Client: The target is a flavodoxin-like domain-containing protein. Where does the binder sit on it?

Consultant: On a group of loops and neighbouring helices. Every structure and binding outcome here comes from computation, not measurement.

Client: The target's sequence is: MSKPLIVYYSYSGTTRSLAEDIAIITDGDIRELIPEKPYSFTYNGATKEARSEIERGYCPKLLSGNEPIDDYDYIFIGTPNWFKSFAPPILSFLRSVDLKGKTVIPFCTHGGGGFGQIEINIAQECPDAKLLPGLAVTGDFEEQQVQDWLLCLSCLKQL

The starting design, a 65-residue minibinder, is: RRLTAEELFERLVRRNEDPERRARMRRALEAIRRSGRPVTDDDYLTILAQHDGPSLDPDDFYEDD

Folding the sequences together gives this model.
Amino acid sequence: MSKPLIVYYSYSGTTRSLAEDIAIITDGDIRELIPEKPYSFTYNGATKEARSEIERGYCPKLLSGNEPIDDYDYIFIGTPNWFKSFAPPILSFLRSVDLKGKTVIPFCTHGGGGFGQIEINIAQECPDAKLLPGLAVTGDFEEQQVQDWLLCLSCLKQL
Amino acid sequence: RRLTAEELFERLVRRNEDPERRARMRRALEAIRRSGRPVTDDDYLTILAQHDGPSLDPDDFYEDD
């Protein structure tokens, strides 16, 4: 596999930890999507902001993370599960880059809801990309889960 | 039935296999208690969000798998 790019948004660091594990195992480059306005520190504040943005299809302005992706064939896209979907900075990324011909591999962290609609919603935003099976984990995930998933992807791609 | 924020907090702290993360969450709660104000639902959920990293999905508060 050519060197992948791992792109993610993380609210509290859990998605970042998963992205870091993926980057280490794949020897990939890693980019954090940083919205211009951070979400509220409090749960209620962040929930209100996130719900409003998701319902509107809002694309927050990114300070970083959406640099050109021309050099990468494999793009991992990581997000917390927010209201059964990806977080709004992911939408900003998806609409700022050209994923045609790229292979996209989603990953998420969740509190019990799994992927929800994340995989479907990513596929809708990048219909000309190849979408591979992703990984959905809770916040106390183990590195072995990540290793097993990535090994499985490697076997599927070889077939 | 839907769990209270306190019930959810205790359940998720107990399930967390990382003792350092459990200790951080309990210390954050204790700091609020020492301040003399009542602990609110938002306090519990904020501690969970900041230390365990749960999703912002309201369905995560249900017991159904």
């Amino acid at each position: 596999m050519s060197k992948p790019l791992i792109v993610y948004y993380s609210y509290s660091g859990t998605t970042r930890s998963l992205a870091e594990d993926i980057a280490i195992i794949t020897d990939g480059d890693i980019r954090e999507l940083i919205p211009e306005k951070p979400y509220s520190f409090t749960y209620n504040g962040a929930t209100k902001e996130a719900r409003s943005e998701i319902e509107r299809g809002y694309c927050p302005k990114l300070l970083s993370g959406n640099e050109p992706i021309d050099d990468y064939d494999y793009i991992f896209i990581g997000t917390p599960n927010w209201f059964k979907s990806f977080a709004p900075p992911i939408l900003s990324f998806l609409r700022s880059v050209d994923l045609k011909g790229k292979t996209v591999i989603p990953f998420c962290t969740h509190g019990g809801g799994g992927f929800g609609q994340i995989e479907i919603n990513i596929a809708q935003e990048c219909p000309d990309a190849k979408l591979l099976p992703g990984l959905a984990v809770t916040g106390d995930f183990e590195e072995q889960q990540v290793q097993d998933w990535l090994l499985c992807l490697s076997c599927l791609k070889q077939l | 039935r839907r769990l209270t924020a306190e019930e959810l907090f205790e359940r998720l702290v107990r399930r967390n296999e990382d003792p350092e993360r459990r200790a951080r969450m309990r210390r954050a709660l204790e700091a609020i208690r020492r301040s003399g104000r009542p602990v609110t639902d938002d306090d519990y959920l904020t501690i969970l969000a900041q230390h365990d990293g749960p999703s912002l999905d309201p369905d995560d508060f249900y017991e159904d798998d």

Binder Leu56, in a loop, rests against target Tyr43, Ala46 and Trp82. Could L56A weaken the interaction?

Consultant: Yes, it is predicted to weaken it greatly, leaving no reliable pose. Alanine is probably too short to fill the space between those aromatic rings.

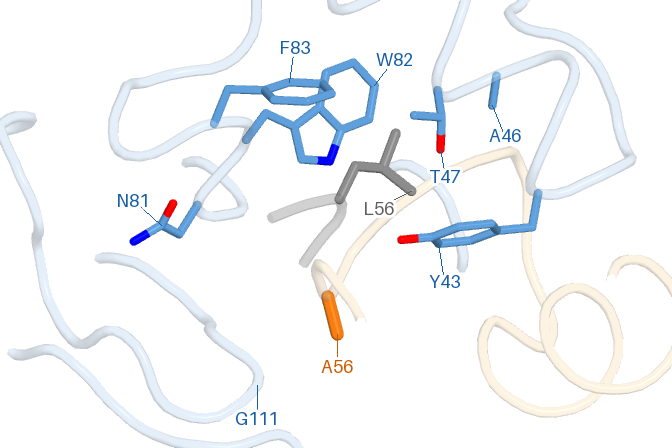
L56A overlaid on the earlier pose, with the old side chain gray, the new one orange, and target residues including Tyr43 and Trp82 blue. Here and below, any dashes link polar atoms that lie close in one sampled model; only those that persist from model to model count as bonds in the text.

Client: In the binder's third helix, Asp42 touches target Asn44 and hydrogen-bonds to its backbone, while Ala49's backbone bonds to target Ser12. Does D42F+A49I outperform the running best?

Consultant: No, it is predicted to fall far short, with no dependable placement. A lost hydrogen bond or added bulk could be responsible, but the two replacements cannot be separated here.

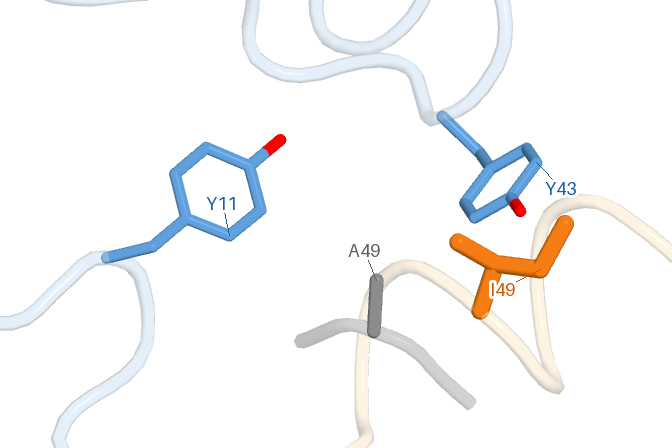
A49I overlaid on the earlier pose, near target Tyr11 and Tyr43.

Client: Binder Asp59, in the fourth helix, forms a salt bridge with target Lys84. How does D59K alter the interaction?

Consultant: Predicted binding is about the same, so the starting design stays. Lysine finds no lasting partner, which suggests the bridge contributes little.

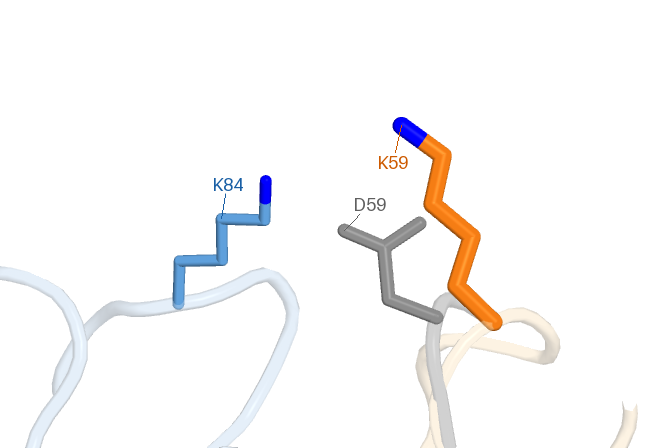
D59K beside target Lys84.

Client: Could L56Y, replacing the leucine against target Tyr43, Ala46 and Trp82, weaken binding?

Consultant: Yes, a large loss is expected, and the pose becomes uncertain. Tyrosine's rigid ring may not fit where the branched leucine does.

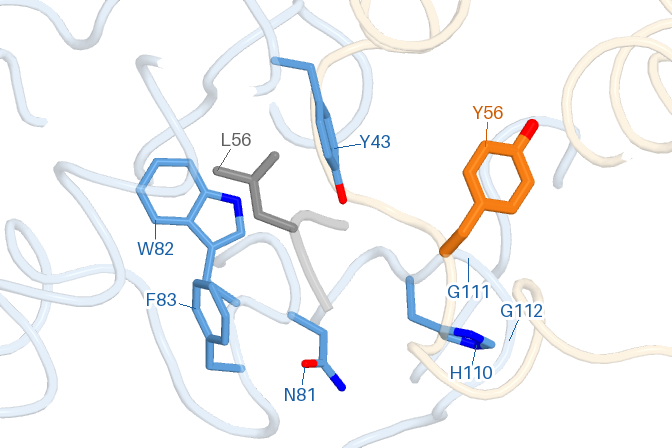
L56Y overlaid on the earlier pose, among target Tyr43, Trp82 and His110.

Client: Binder Thr46, in the third helix, lies against target Phe41 and Thr42 and hydrogen-bonds to Tyr43's backbone. Does T46Y+L56W, which also replaces that loop leucine, beat the running best?

Consultant: No, it is predicted to do far worse, without a trustworthy pose. Both rings could crowd the interface, though neither can be blamed alone.

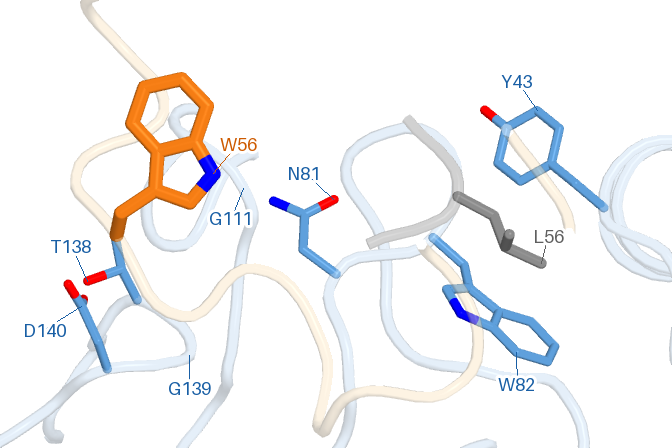
L56W overlaid on the earlier pose, near target Tyr43, Trp82 and Gly111.

Client: What does D42H do on its own, where the binder's aspartate bonds to target Asn44?

Consultant: The modelled interaction is sharply diminished, and no clear pose emerges. A small carboxylate probably accepts that backbone hydrogen bond in a way a ring cannot match.

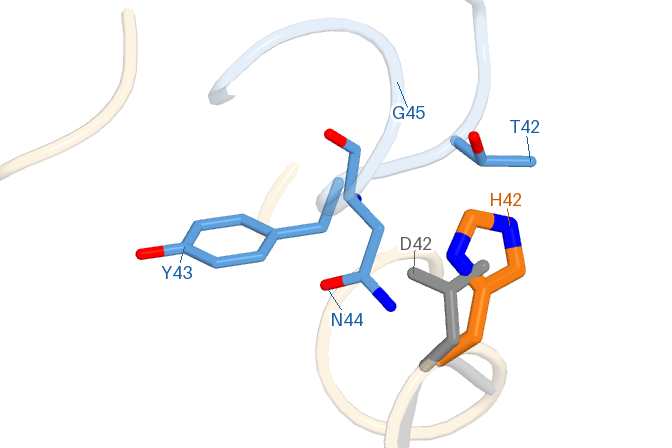
D42H overlaid on the earlier pose, beside target Tyr43 and Asn44.

Client: Could T46M weaken the interaction, given the threonine's contacts with target Phe41, Thr42 and Tyr43?

Consultant: Yes, weaker binding is predicted, and the placement is doubtful. Methionine is longer and has no hydroxyl, so it probably gives up the hydrogen bond.

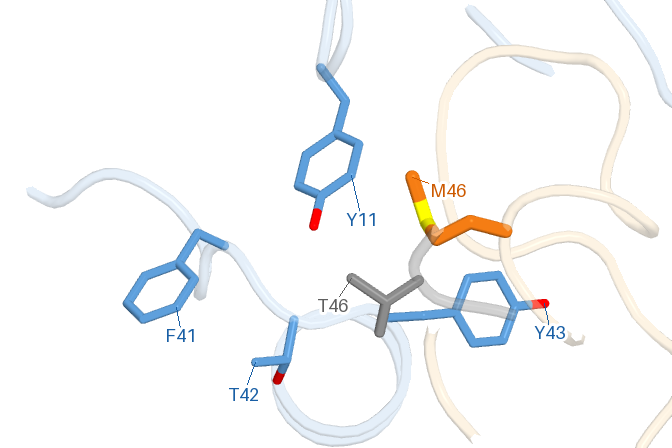
T46M near target Tyr11, Phe41, Thr42 and Tyr43.

Client: Does L56S, at the leucine facing target Tyr43 and Trp82, outperform the running best?

Consultant: No, it underperforms severely in the prediction, with the binder's position unresolved. Small, polar serine presumably cannot supply leucine's hydrophobic packing.

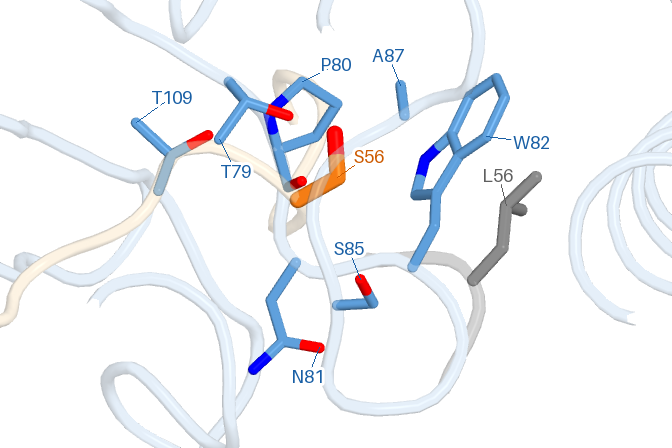
L56S overlaid on the earlier pose, near target Pro80, Asn81 and Trp82.

Client: Binder Pro54, in the same loop, has no lasting contact with the target. How does P54E alter the interaction?

Consultant: Predicted binding is greatly enhanced, and this design becomes the running best. The glutamate hydrogen-bonds to target Ser10 and Thr15 and to the backbone from Tyr11 through Thr15. It also touches target Pro80, and its own backbone bonds to Trp82. In flavodoxins, that serine- and threonine-rich loop usually cradles a phosphate, so a carboxylate plausibly supplies the negative charge it suits.

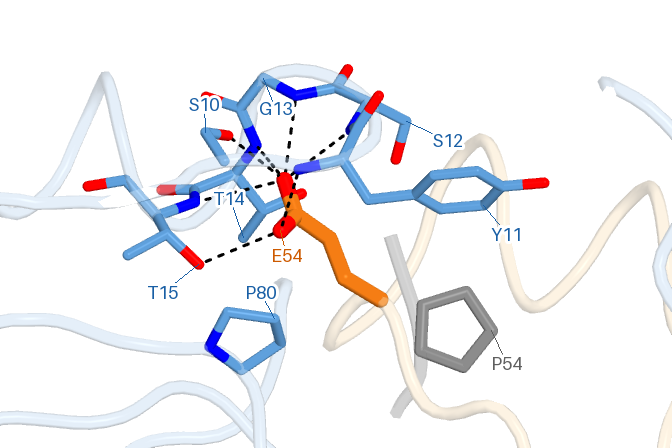
P54E with target Ser10 through Thr15 and Pro80.

Client: Binder Glu17, in a loop, bonds through its backbone to target Asp140 and lies near target Glu142. Could E17R weaken the interaction?

Consultant: Unlikely; it is predicted to strengthen it, and joins P54E in the running best. Arginine lies against Glu142 and forms a salt bridge with it, probably turning repulsion into attraction.

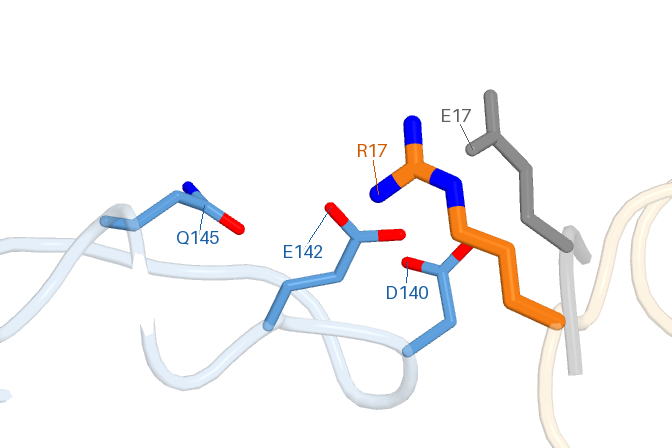
E17R near target Asp140, Glu142 and Gln145.

Client: Binder Leu45, in the third helix, leans on target Tyr43. Does L45V beat the running best?

Consultant: No, it is computed to be far worse, with no settled pose. Valine may be too short to reach the ring, and it is less comfortable in a helix.

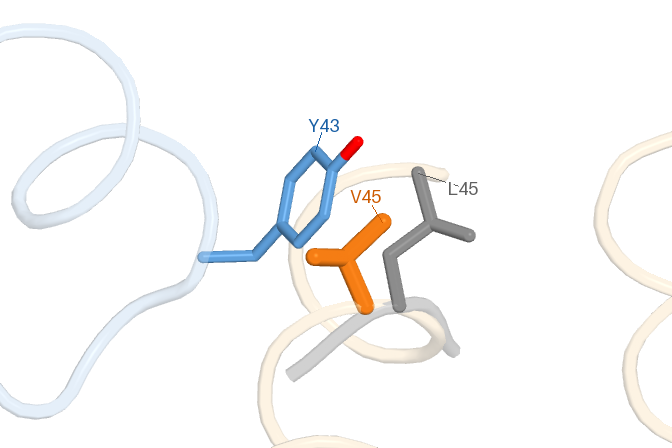
L45V overlaid on the earlier pose, beside target Tyr43.

Client: Binder Arg15, in the first helix, only grazes target Asp140. What does R15P do?

Consultant: Predicted binding drops steeply. Proline makes no consistent target contact; binder Arg21 now touches target Asp140, and binder Leu56 loses a backbone hydrogen bond to target Thr47. Those shifts hardly explain so large a loss, but proline may distort the helix.

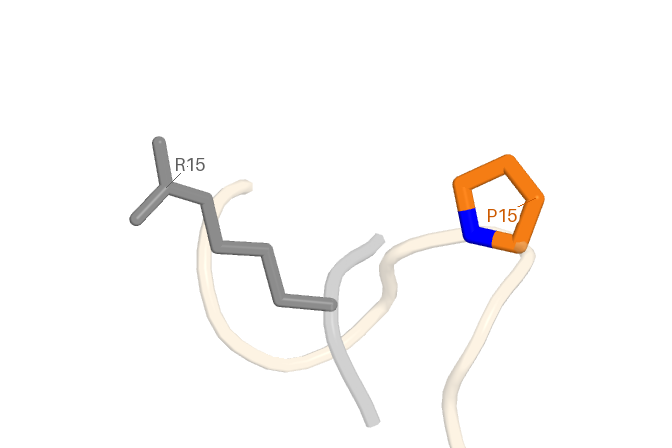
R15P with the old binder overlaid on the new pose, and no target residue near enough to draw.

Client: In the running best, Leu56 nestles against target Tyr43, Ala46 and Trp82, with its backbone bonded to Tyr43 and Thr47. Could L56Q weaken the interaction?

Consultant: Yes, a large loss is expected, with no convincing pose. Glutamine is close to leucine in size, but its polar amide probably suits this pocket poorly.

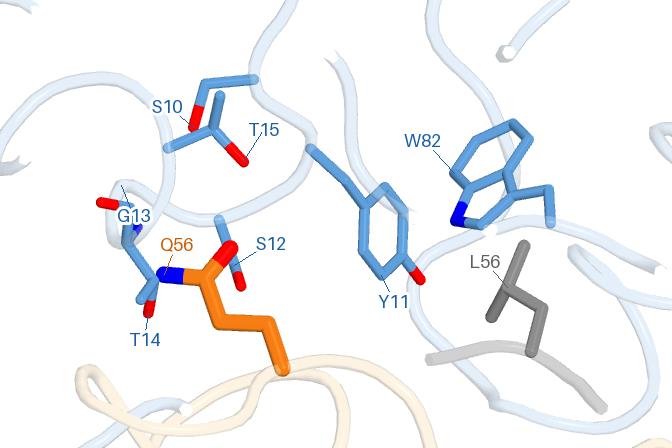
L56Q overlaid on the earlier pose, near target Ser10 through Thr15 and Trp82.

Client: Does L56T, in that same pocket, outperform the running best?

Consultant: No, it is predicted to trail far behind. Threonine touches target Thr47 and Trp82 but loses Tyr43 and Ala46, although binder Glu54 gains a hydrogen bond to target Ser12. The shorter side chain seems unable to span the pocket.

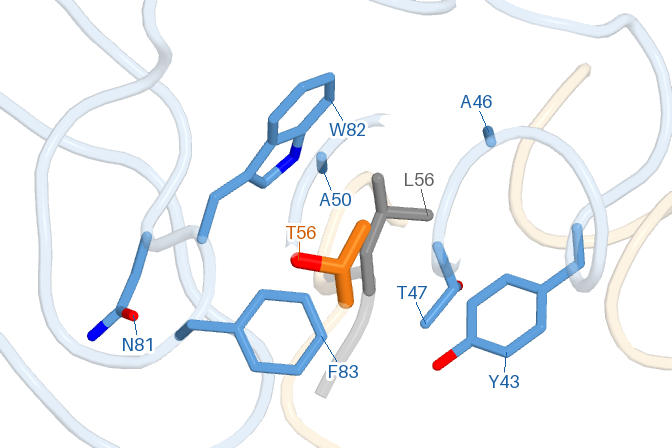
L56T among target Tyr43, Ala46, Thr47 and Trp82.

Client: Binder Leu12, in the first helix, has no regular target partner, and Phe61, in the fourth, just brushes target Tyr43 and Gly111. How does L12R+F61L alter the interaction?

Consultant: The predicted interaction is enhanced, and both replacements enter the running best. Arg12 touches target Gly111 and hydrogen-bonds to its backbone, while Leu61 settles against Tyr43. Binder Asp59 also regains its bridge to target Lys84, and binder Glu63 meets target Gly112. Arginine's reach and leucine's fit may both help, but neither is tested alone.

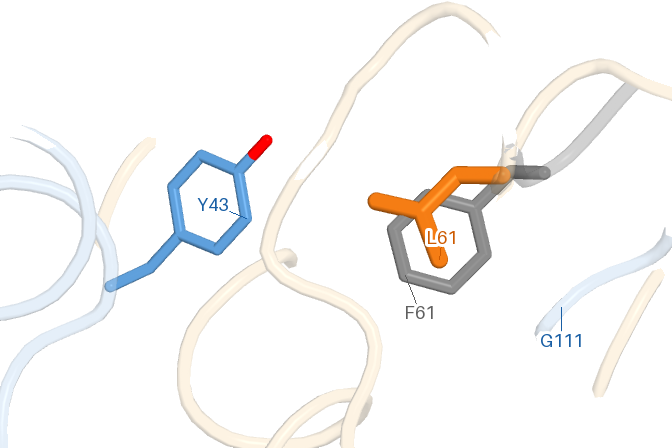
F61L near target Tyr43 and Gly111.

Client: Could L45F, replacing the third-helix leucine against target Tyr43, weaken binding?

Consultant: Unlikely; predicted binding stays similar, so the running best keeps leucine. Phenylalanine still rests on Tyr43, while binder Arg17 gains a bridge to target Glu142 and Asp59 loses its bridge to Lys84. This position seems to accept a larger hydrophobic side chain more readily than a shorter one.

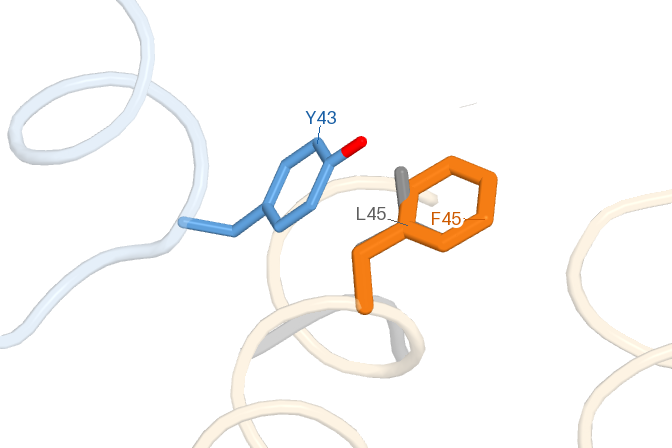
L45F beside target Tyr43.

Client: Binder Gln50, in the third helix, hydrogen-bonds to target Tyr11 and to the backbone of Phe41, which it also lies against. Does Q50F outperform the running best?

Consultant: No, it is predicted to do far worse. The ring touches target Tyr11, Ser12 and Phe41, and the residue's backbone bonds to Ser12, but glutamine's hydrogen bonds are gone. Binder Asp42 and Gly53 gain hydrogen bonds, while Thr46 and Leu56 lose some packing. Nonpolar contact apparently cannot stand in for the amide.

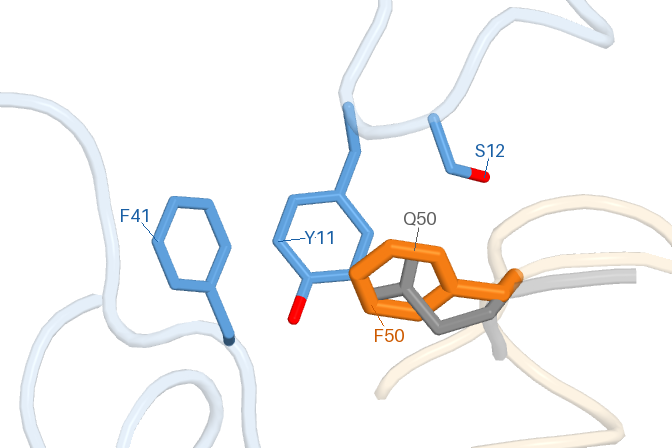
Q50F among target Tyr11, Ser12 and Phe41.

Client: Which design is best overall?

Consultant: The one carrying L12R+E17R+P54E+F61L, predicted to bind far better than the start, with a confidently modelled interface. Its sequence is: RRLTAEELFERRVRRNRDPERRARMRRALEAIRRSGRPVTDDDYLTILAQHDGESLDPDDLYEDD

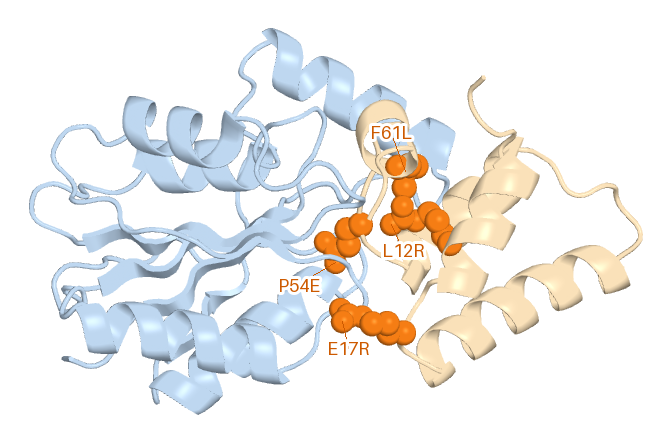
The whole final complex, with the target pale blue, the binder pale orange, and side chains that differ from the start as orange spheres.

Client: What does this target want from a binder?

Consultant: The predictions favor glutamate at binder position 54, bonded into the target's Ser10 to Thr15 stretch, and leucine at 56, between target Tyr43 and Trp82. Along the binder's third helix, they favor Asp42, Thr46 and Gln50 for hydrogen bonds to the target's backbone, with leucine or phenylalanine at 45. Arginine at 17 suits the acidic patch of target Asp140 and Glu142, bridging to Asp140 in the final design. Binder Arg12 and Leu61 are favored as a pair, while the charge at 59 seems to matter little.

They argue against smaller, polar or aromatic replacements at 56, rings at 42 or 50, methionine at 46, valine at 45, and proline at 15.